# Mutating a minibinder against the bacterial regulator YybA

The target was YybA, a bacterial helix-turn-helix transcriptional regulator, and the binder was an 87-residue helical miniprotein.

Target sequence: MKEILREIGMIGRCCATISDIEFKEINLAKGQYLYLVRIYENPGIIQERVAAMLKVDRSTAAKAIKKLVEGGLVERVKEEGNKKELKLYCTPKGRKIYPFLEREEEHSVRVATEGMTQKEMRLAFDLLHRIRKNIEREWEDIKKGNPRRY

Starting binder: SEDEEEEAKNPEFDEYLRGLSARPIRRLAEAAAERVARGEAVESDEEAYLSGSRLLWRQSGDPFDRRLYERAKRAARRSRAARRRRQ

This is the structural model for those sequences.
Amino acid sequence: MKEILREIGMIGRCCATISDIEFKEINLAKGQYLYLVRIYENPGIIQERVAAMLKVDRSTAAKAIKKLVEGGLVERVKEEGNKKELKLYCTPKGRKIYPFLEREEEHSVRVATEGMTQKEMRLAFDLLHRIRKNIEREWEDIKKGNPRRY
Amino acid sequence: SEDEEEEAKNPEFDEYLRGLSARPIRRLAEAAAERVARGEAVESDEEAYLSGSRLLWRQSGDPFDRRLYERAKRAARRSRAARRRRQ
Repeated sequence: MKEILREIGMIGRCCATISDIEFKEINLAKGQYLYLVRIYENPGIIQERVAAMLKVDRSTAAKAIKKLVEGGLVERVKEEGNKKELKLYCTPKGRKIYPFLEREEEHSVRVATEGMTQKEMRLAFDLLHRIRKNIEREWEDIKKGNPRRY
Repeated sequence: SEDEEEEAKNPEFDEYLRGLSARPIRRLAEAAAERVARGEAVESDEEAYLSGSRLLWRQSGDPFDRRLYERAKRAARRSRAARRRRQ
């Protein structure tokens, strides 16, 4: 049933468009909110972990985080005794923007789930999670250079 | 003054807000205010609420916006006091 993945795609595009429009008002570039939210919620997270959470490649995450650092929203911190990876933190400026990002996300969830029962919301999450886990395995294989098996 | 001390905390954020129009400034302040009202604020939320409401008042000169800023100051003080008692 092709409709399942097509529905997910349409939902993703609608939500991304809404967020990009809303966050442009506060001078965030397209998609920057995704990284800022993860870093705010996970102080000290490393870049590789953010990329994994968002299902983007290393170079995409590196470019986005670099822009957040240049914009004064995120800082990279080298901790004493950790020579390999820089920890990411929101700056004071970045932390003050987070309530707006949270409010917009929560509103989109309320709109998207209007009229659904708690049971329906739990079922929808469980089913989407299973679909995501299934496709995630294929995505990882393809990235490793493994051919798809039809 | 209290206003001057608060402004000194966040000069980079205040500069950022001055680059925005009134609508997004108000929305940023409102989102922070909601966390303050729920008792969920951390220090950056109180600071964002104060900075945004102060700038809106200064730009409009409207007595309504001045009252909103005065309310923001009282709410932030209560929020800060409550947060300190939990620590």

The site was mostly helical. One side contributed the target's Glu22, Glu25, Ile26 and loop residue Asn27. The other ran from Pro92 to Glu104, mixing charged residues with nonpolar Ile97, Pro99 and Phe100.

All structures and binding effects here were computed, not measured in a lab. Each round was compared with the parent sequence, meaning the leading design at that point. Mutations always refer to the binder.

## Round 1: Asp14Asn

The Asp14Asn variant's predicted grip on the target was tighter than before. This helix 2 position had no lasting target contact with either residue, so contacts did not explain the gain. The mutation, which removed a negative charge, joined the parent sequence.

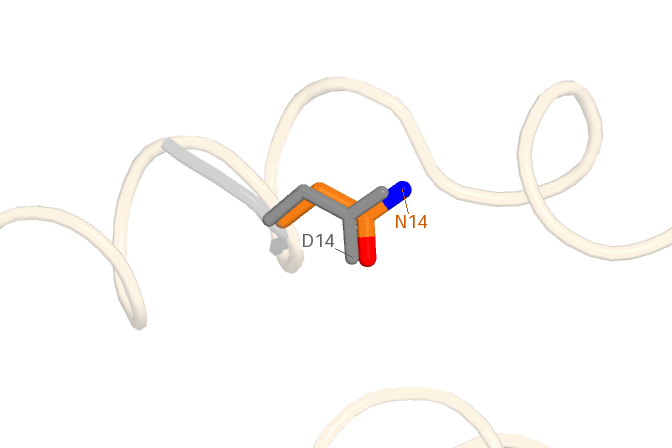
Asp14Asn, with the old side chain gray and the new one orange; target residues, blue in these close-ups, are too distant to appear. Each close-up shows one of several predicted models, with close polar atoms joined by dashes; only those that persist from model to model count as bonds in the text.

## Round 2: Glu12Asp

Glu12Asp was predicted to leave complex formation essentially unaffected. Glu12, in helix 2, had no steady partner, and the shorter, equally acidic Asp only grazed the target's Lys93. The parent sequence stayed as it was.

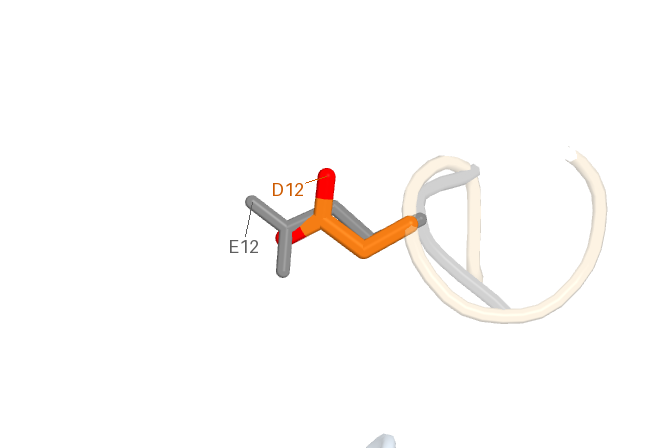
Glu12Asp, with no target residue near enough to draw.

## Round 3: Asp45Val

The Asp45Val mutant was classed as affinity-reducing in the predictions. Both residues at this helix 4 position just brushed the target's Pro99, so the hydrophobic replacement bought no real packing. Binder Glu12 gained contact with Lys93, which did not explain the decline. Losing an acid near a basic target stretch may have mattered. Asp45 stayed.

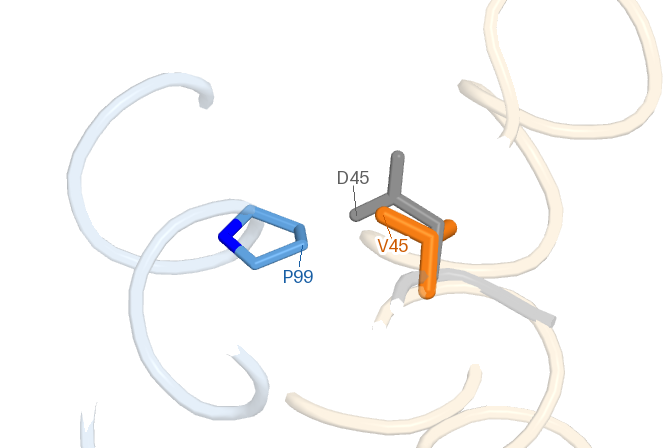
Asp45Val beside the target's Pro99.

## Round 4: Glu6Asp/Glu47Arg

Once Glu6Asp/Glu47Arg was introduced, the predicted interaction weakened sharply, and the binder could no longer be placed reliably. Glu6 in helix 1 had no steady contact, whereas Glu47 in helix 4 had rested against the target's Lys96 and formed a salt bridge with it. Putting a positive charge there was the likelier problem, although it was not tested alone. Both mutations were dropped.

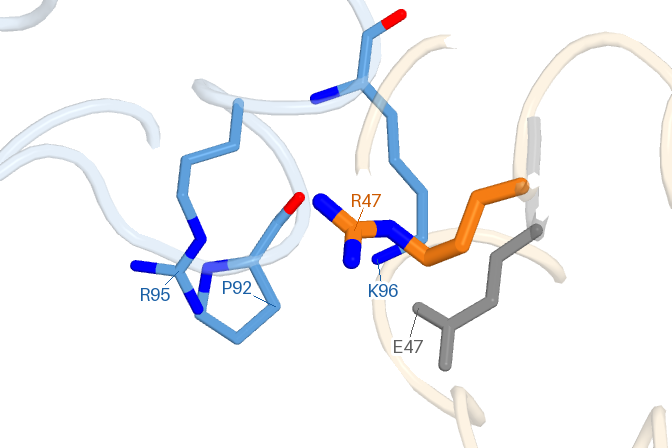
Glu47Arg, overlaid on the parent's pose, with target Pro92, Arg95 and Lys96.

## Round 5: Ser44Asn

What Ser44Asn did, basically, was greatly reduce predicted binding, leaving no dependable model of the complex. Ser44 in helix 4 had sat against the target's Arg95. Asn may have fitted poorly there, adding bulk without a charge to complement the arginine. Ser was retained.

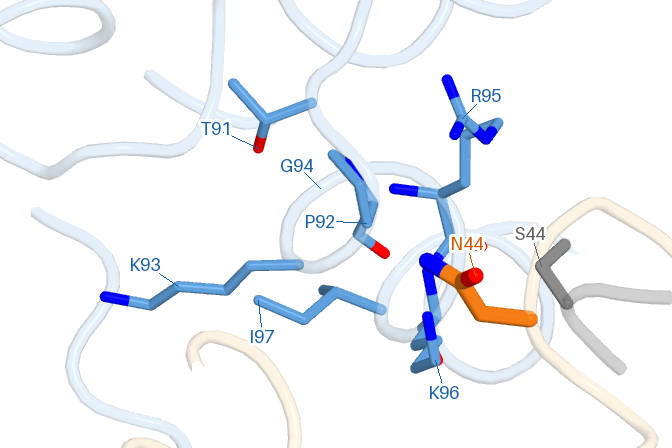
Ser44Asn, overlaid on the parent's pose, with target residues Thr91 through Ile97.

## Round 6: Pro24Arg/Ala31Met/Ala32Trp

The Pro24Arg/Ala31Met/Ala32Trp variant's predicted grip was far looser, and its position on the target was uncertain. In helix 3, Pro24 had contacted the target's Glu25, Ala31 had nestled against Pro99, Phe100 and Arg103, and Ala32 had touched Pro99. Enlarging all three plausibly crowded a close-fitting helix face, but no single mutation could be blamed. None was kept.

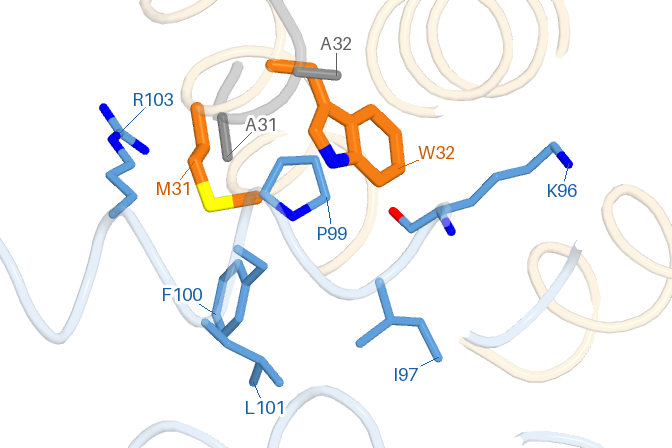
Ala31Met and Ala32Trp, overlaid on the parent's pose, with target residues including Pro99, Phe100 and Arg103.

## Round 7: Glu12Asp/Pro24Ala

Glu12Asp/Pro24Ala was predicted to favor complex formation. Asp12 again grazed the target's Lys93, Ala24 preserved the contact with Glu25, and binder Leu20 additionally reached Asn27. Since Glu12Asp alone had been neutral, Pro24Ala was the probable contributor. Alanine may have let helix 3 and the preceding loop settle better while keeping this position small. Both entered the parent sequence.

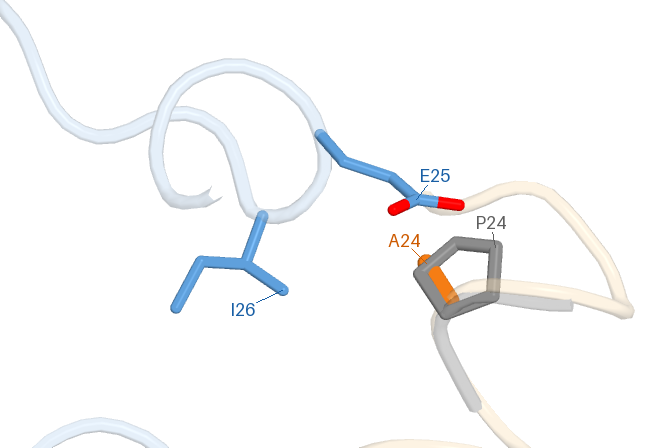
Pro24Ala beside the target's Glu25 and Ile26.

## Round 8: Gln59Arg/Ser79His

Gln59Arg/Ser79His came out as affinity-reducing in the calculations. Neither position, in helices 4 and 5 respectively, held a target contact before or after, so the interface offered no explanation. The pair was discarded.

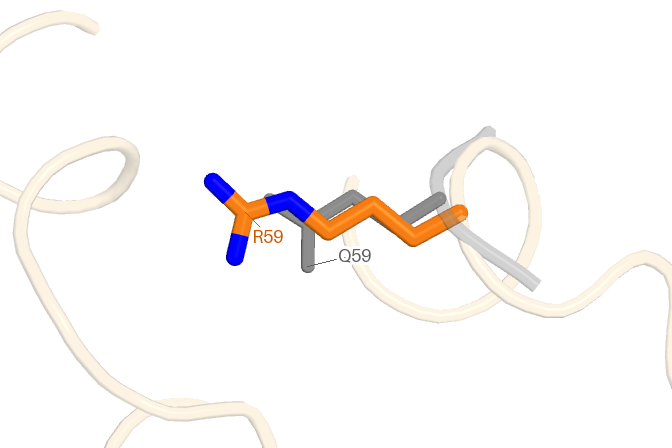
Gln59Arg, with no target residue within drawing range.

## Round 9: Asp3Glu/Ser21Thr/Phe64Arg

With Asp3Glu/Ser21Thr/Phe64Arg in place, the modelled interaction weakened substantially. Positions 3 and 64, in helices 1 and 5, had no steady contacts either way. In the loop, Thr21 lost serine's faint touch on the target's Glu25, and neighboring Leu20 lost Asn27. Branched threonine might have shifted that loop, though these small losses hardly accounted for so large a drop. The parent sequence stood.

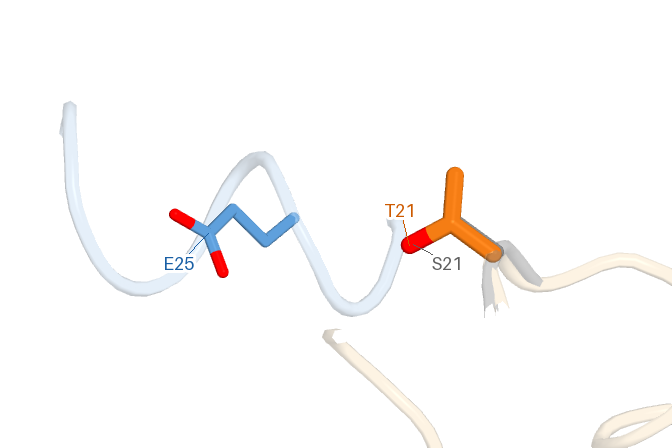
Ser21Thr near the target's Glu25.

## Round 10: Leu20Ser/Glu34Asp/Glu47Leu

Leu20Ser/Glu34Asp/Glu47Leu cut predicted binding severely, and no trustworthy binding arrangement emerged. Leu20 had covered the target's Ile26 and Asn27, while Glu34 and Glu47 had formed salt bridges with Arg103 and Lys96, respectively. The mutations removed a hydrophobic side chain, shortened one acid and eliminated another. Any of these could have hurt, and all were rejected.

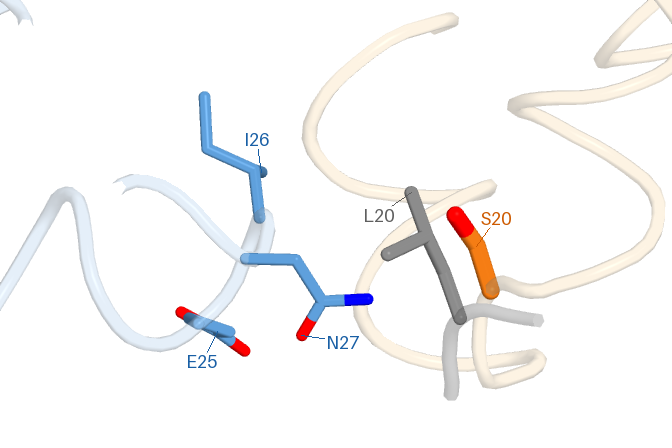
Leu20Ser, overlaid on the parent's pose, with target Glu25, Ile26 and Asn27.

## Round 11: Ala37Ser/Ser44Asp/Phe64Arg

The Ala37Ser/Ser44Asp/Phe64Arg variant had a tighter predicted grip. Where Ser44 had simply leaned on the target's Arg95, Asp44 lay against both Arg95 and Lys96 and formed salt bridges with them. Binder Arg35 also gained a hydrogen bond to the target's Tyr40. Positions 37 and 64 remained without steady contacts.

Asp is about the size of the Asn from round 5, so its charge offered an appealing explanation, although Ser44Asp was never isolated. Phe64Arg, also present in round 9, was evidently tolerable in this combination. All three were carried forward.

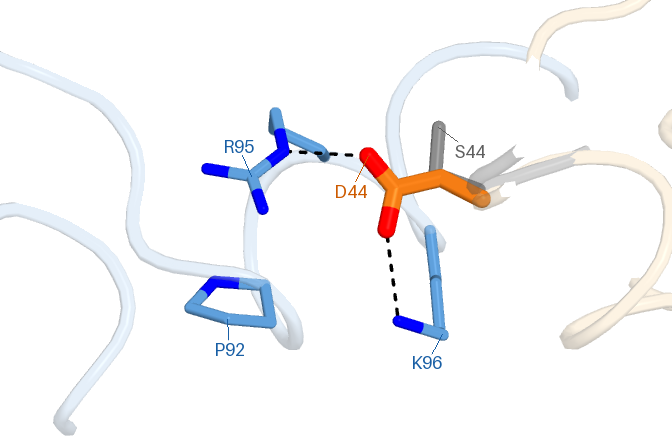
Ser44Asp with the target's Pro92, Arg95 and Lys96.

## Round 12: Phe13Glu/Leu20His

Phe13Glu/Leu20His was predicted to strongly disfavor complex formation, with the docking left unresolved. Phe13 in helix 2 had lain against the target's Lys93 and Lys96, and Leu20 against Ile26 and Asn27. Glu might seem a natural partner for lysines, but their long hydrocarbon stems can also suit an aromatic ring. Lost nonpolar packing at either position could explain the result. Neither mutation was adopted.

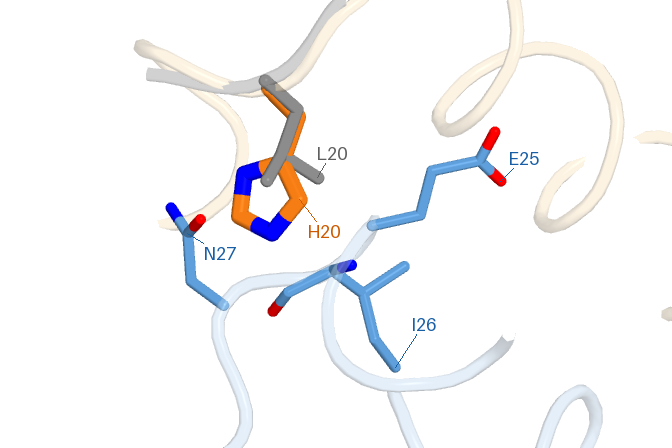
Leu20His, overlaid on the parent's pose, with target Glu25, Ile26 and Asn27.

## Round 13: Ala24Lys

Ala24Lys was classed as strongly affinity-reducing by prediction, and gave no reliable bound structure. Ala24 had sat against the target's Glu25, so lysine looked electrostatically reasonable. However, Pro and Ala had both been accommodated, while Lys here and Arg in round 6's combination were not. That suggested too little room for a long, charged side chain. Ala stayed.

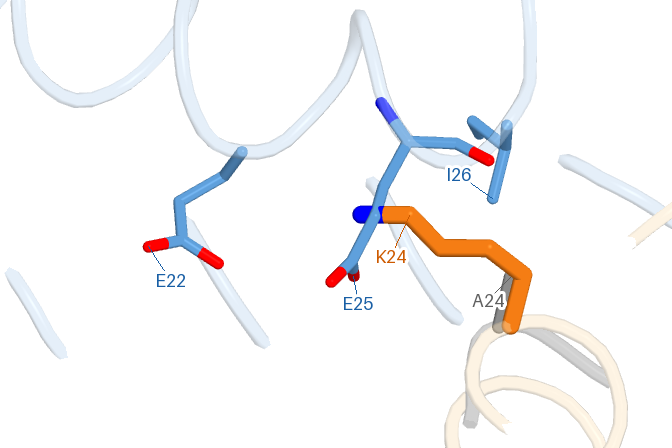
Ala24Lys, overlaid on the parent's pose, with target Glu22, Glu25 and Ile26.

## Round 14: Glu30Val/Ala31Leu/Asp44Leu

Once Glu30Val/Ala31Leu/Asp44Leu was introduced, the computed interaction weakened drastically and the binder's placement became doubtful. The mutations removed the acids that had paired with the target's Arg103 (Glu30) and with Arg95 and Lys96 (Asp44). Leu31 also added bulk where alanine had fitted against Pro99, Phe100 and Arg103. Lost charge pairing and crowding were both plausible causes, and the variant was set aside.

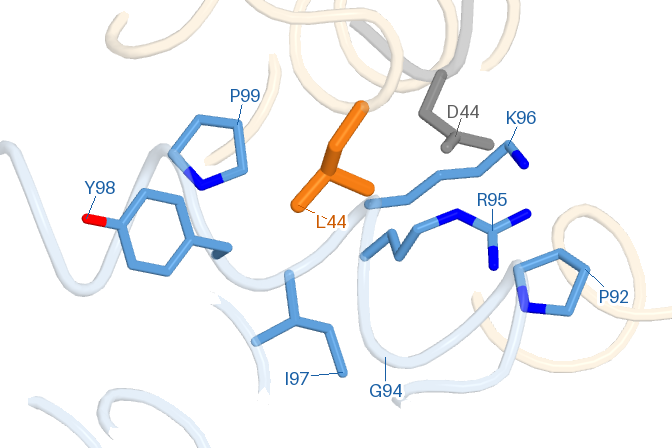
Asp44Leu, overlaid on the parent's pose, with target residues including Pro92, Arg95 and Lys96.

## Round 15: Val42Thr/Asp44Ser/Glu47His

What Val42Thr/Asp44Ser/Glu47His did was lower predicted binding steeply, leaving the complex poorly defined. Loop residue Val42 had no steady contact, but Asp44 and Glu47 had supplied the salt bridges to the target's Arg95 and Lys96. Ser44 had been workable earlier alongside Glu47, so losing both acids may have been the trouble. Nothing was carried forward.

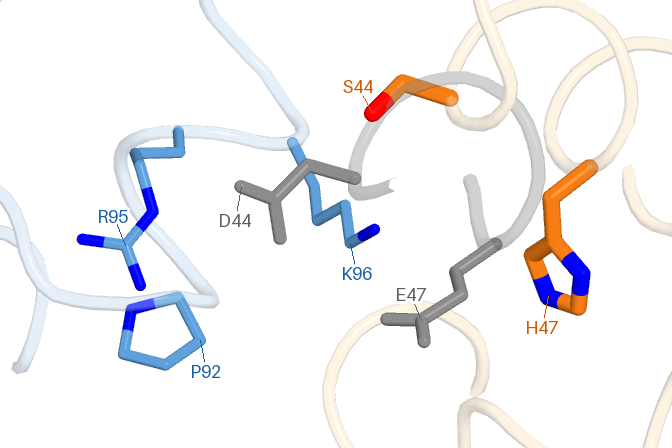
Asp44Ser and Glu47His with the target's Pro92, Arg95 and Lys96.

## Round 16: Arg23His/Ala32Leu/Asp44Glu

The Arg23His/Ala32Leu/Asp44Glu variant's predicted grip was much looser. His23 only skimmed the target's Glu25, losing arginine's salt bridge. Leu32 pressed more fully on Pro99, while the longer Glu44 kept Arg95 but lost Lys96.

Elsewhere, binder Leu20, Leu28 and Ala31 lost contact with Asn27, Ile26 and Pro99, respectively, and binder Glu40 came near the like-charged target Glu102. Together, these changes suggested that the binder had shifted on the site. The mutations were not kept.

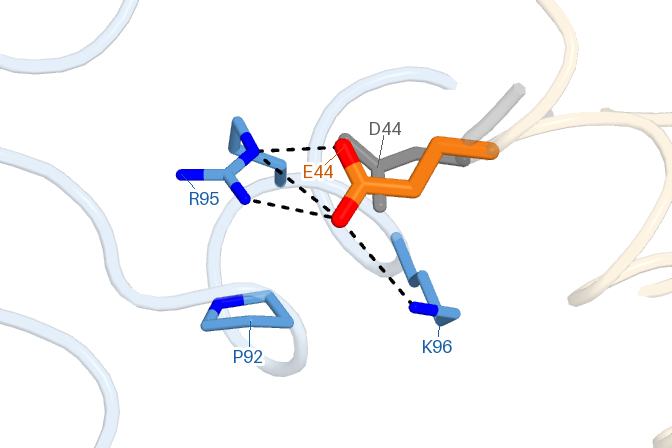
Asp44Glu with the target's Pro92, Arg95 and Lys96.

## The final design and the target's preferences

The best design came from round 11 and carried Glu12Asp/Asp14Asn/Pro24Ala/Ala37Ser/Ser44Asp/Phe64Arg. Its predicted binding was far better than the starting binder's, and its interface was modelled with confidence.

Final binder: SEDEEEEAKNPDFNEYLRGLSARAIRRLAEAAAERVSRGEAVEDDEEAYLSGSRLLWRQSGDPRDRRLYERAKRAARRSRAARRRRQ

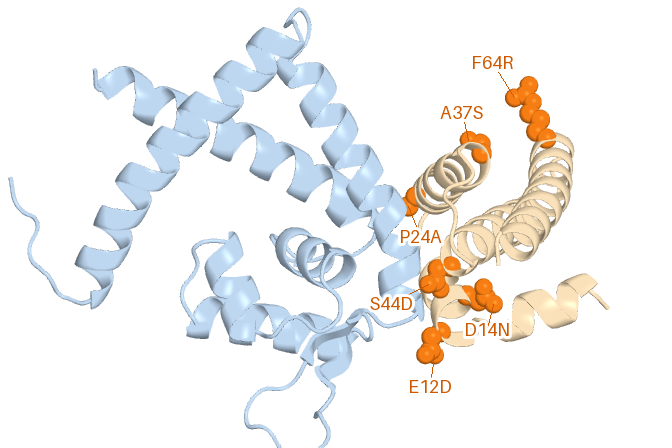
The final complex, with the target pale blue, the binder pale orange and side chains that differ from the start as orange spheres.

The predictions favored a nonpolar center, with binder Phe13 against target Lys93 and Lys96, Leu20 against Ile26 and Asn27, and Leu28 against Ile26 and Phe100. Binder Tyr16 contacted Ile26, Lys93 and Ile97 and hydrogen-bonded to the Ile26 backbone.

Around that center, they favored complementary charges. Binder Arg23 and Arg27 met the target's Glu25, with Arg27 also reaching Glu22 and Glu104, while Arg35 and Arg38 met Glu102. Binder Glu30 and Glu34 paired with Arg103, Asp44 with Arg95 and Lys96, and Glu47 with Lys96, which also accepted close contact from Asn10 and Ala48. Several of these positions were never mutated, so their roles rested on modelled contacts alone.

The predictions also favored small residues at binder positions 24, 31 and 32, and a short acid at 44. The clearest mutations to avoid, each tested alone, were Lys at 24, Asn at 44 and, less severely, Val at 45. Variants with bulk at 31 or 32, polar replacements at 13 or 20, or no acid at 47 also fared poorly, though always alongside other mutations.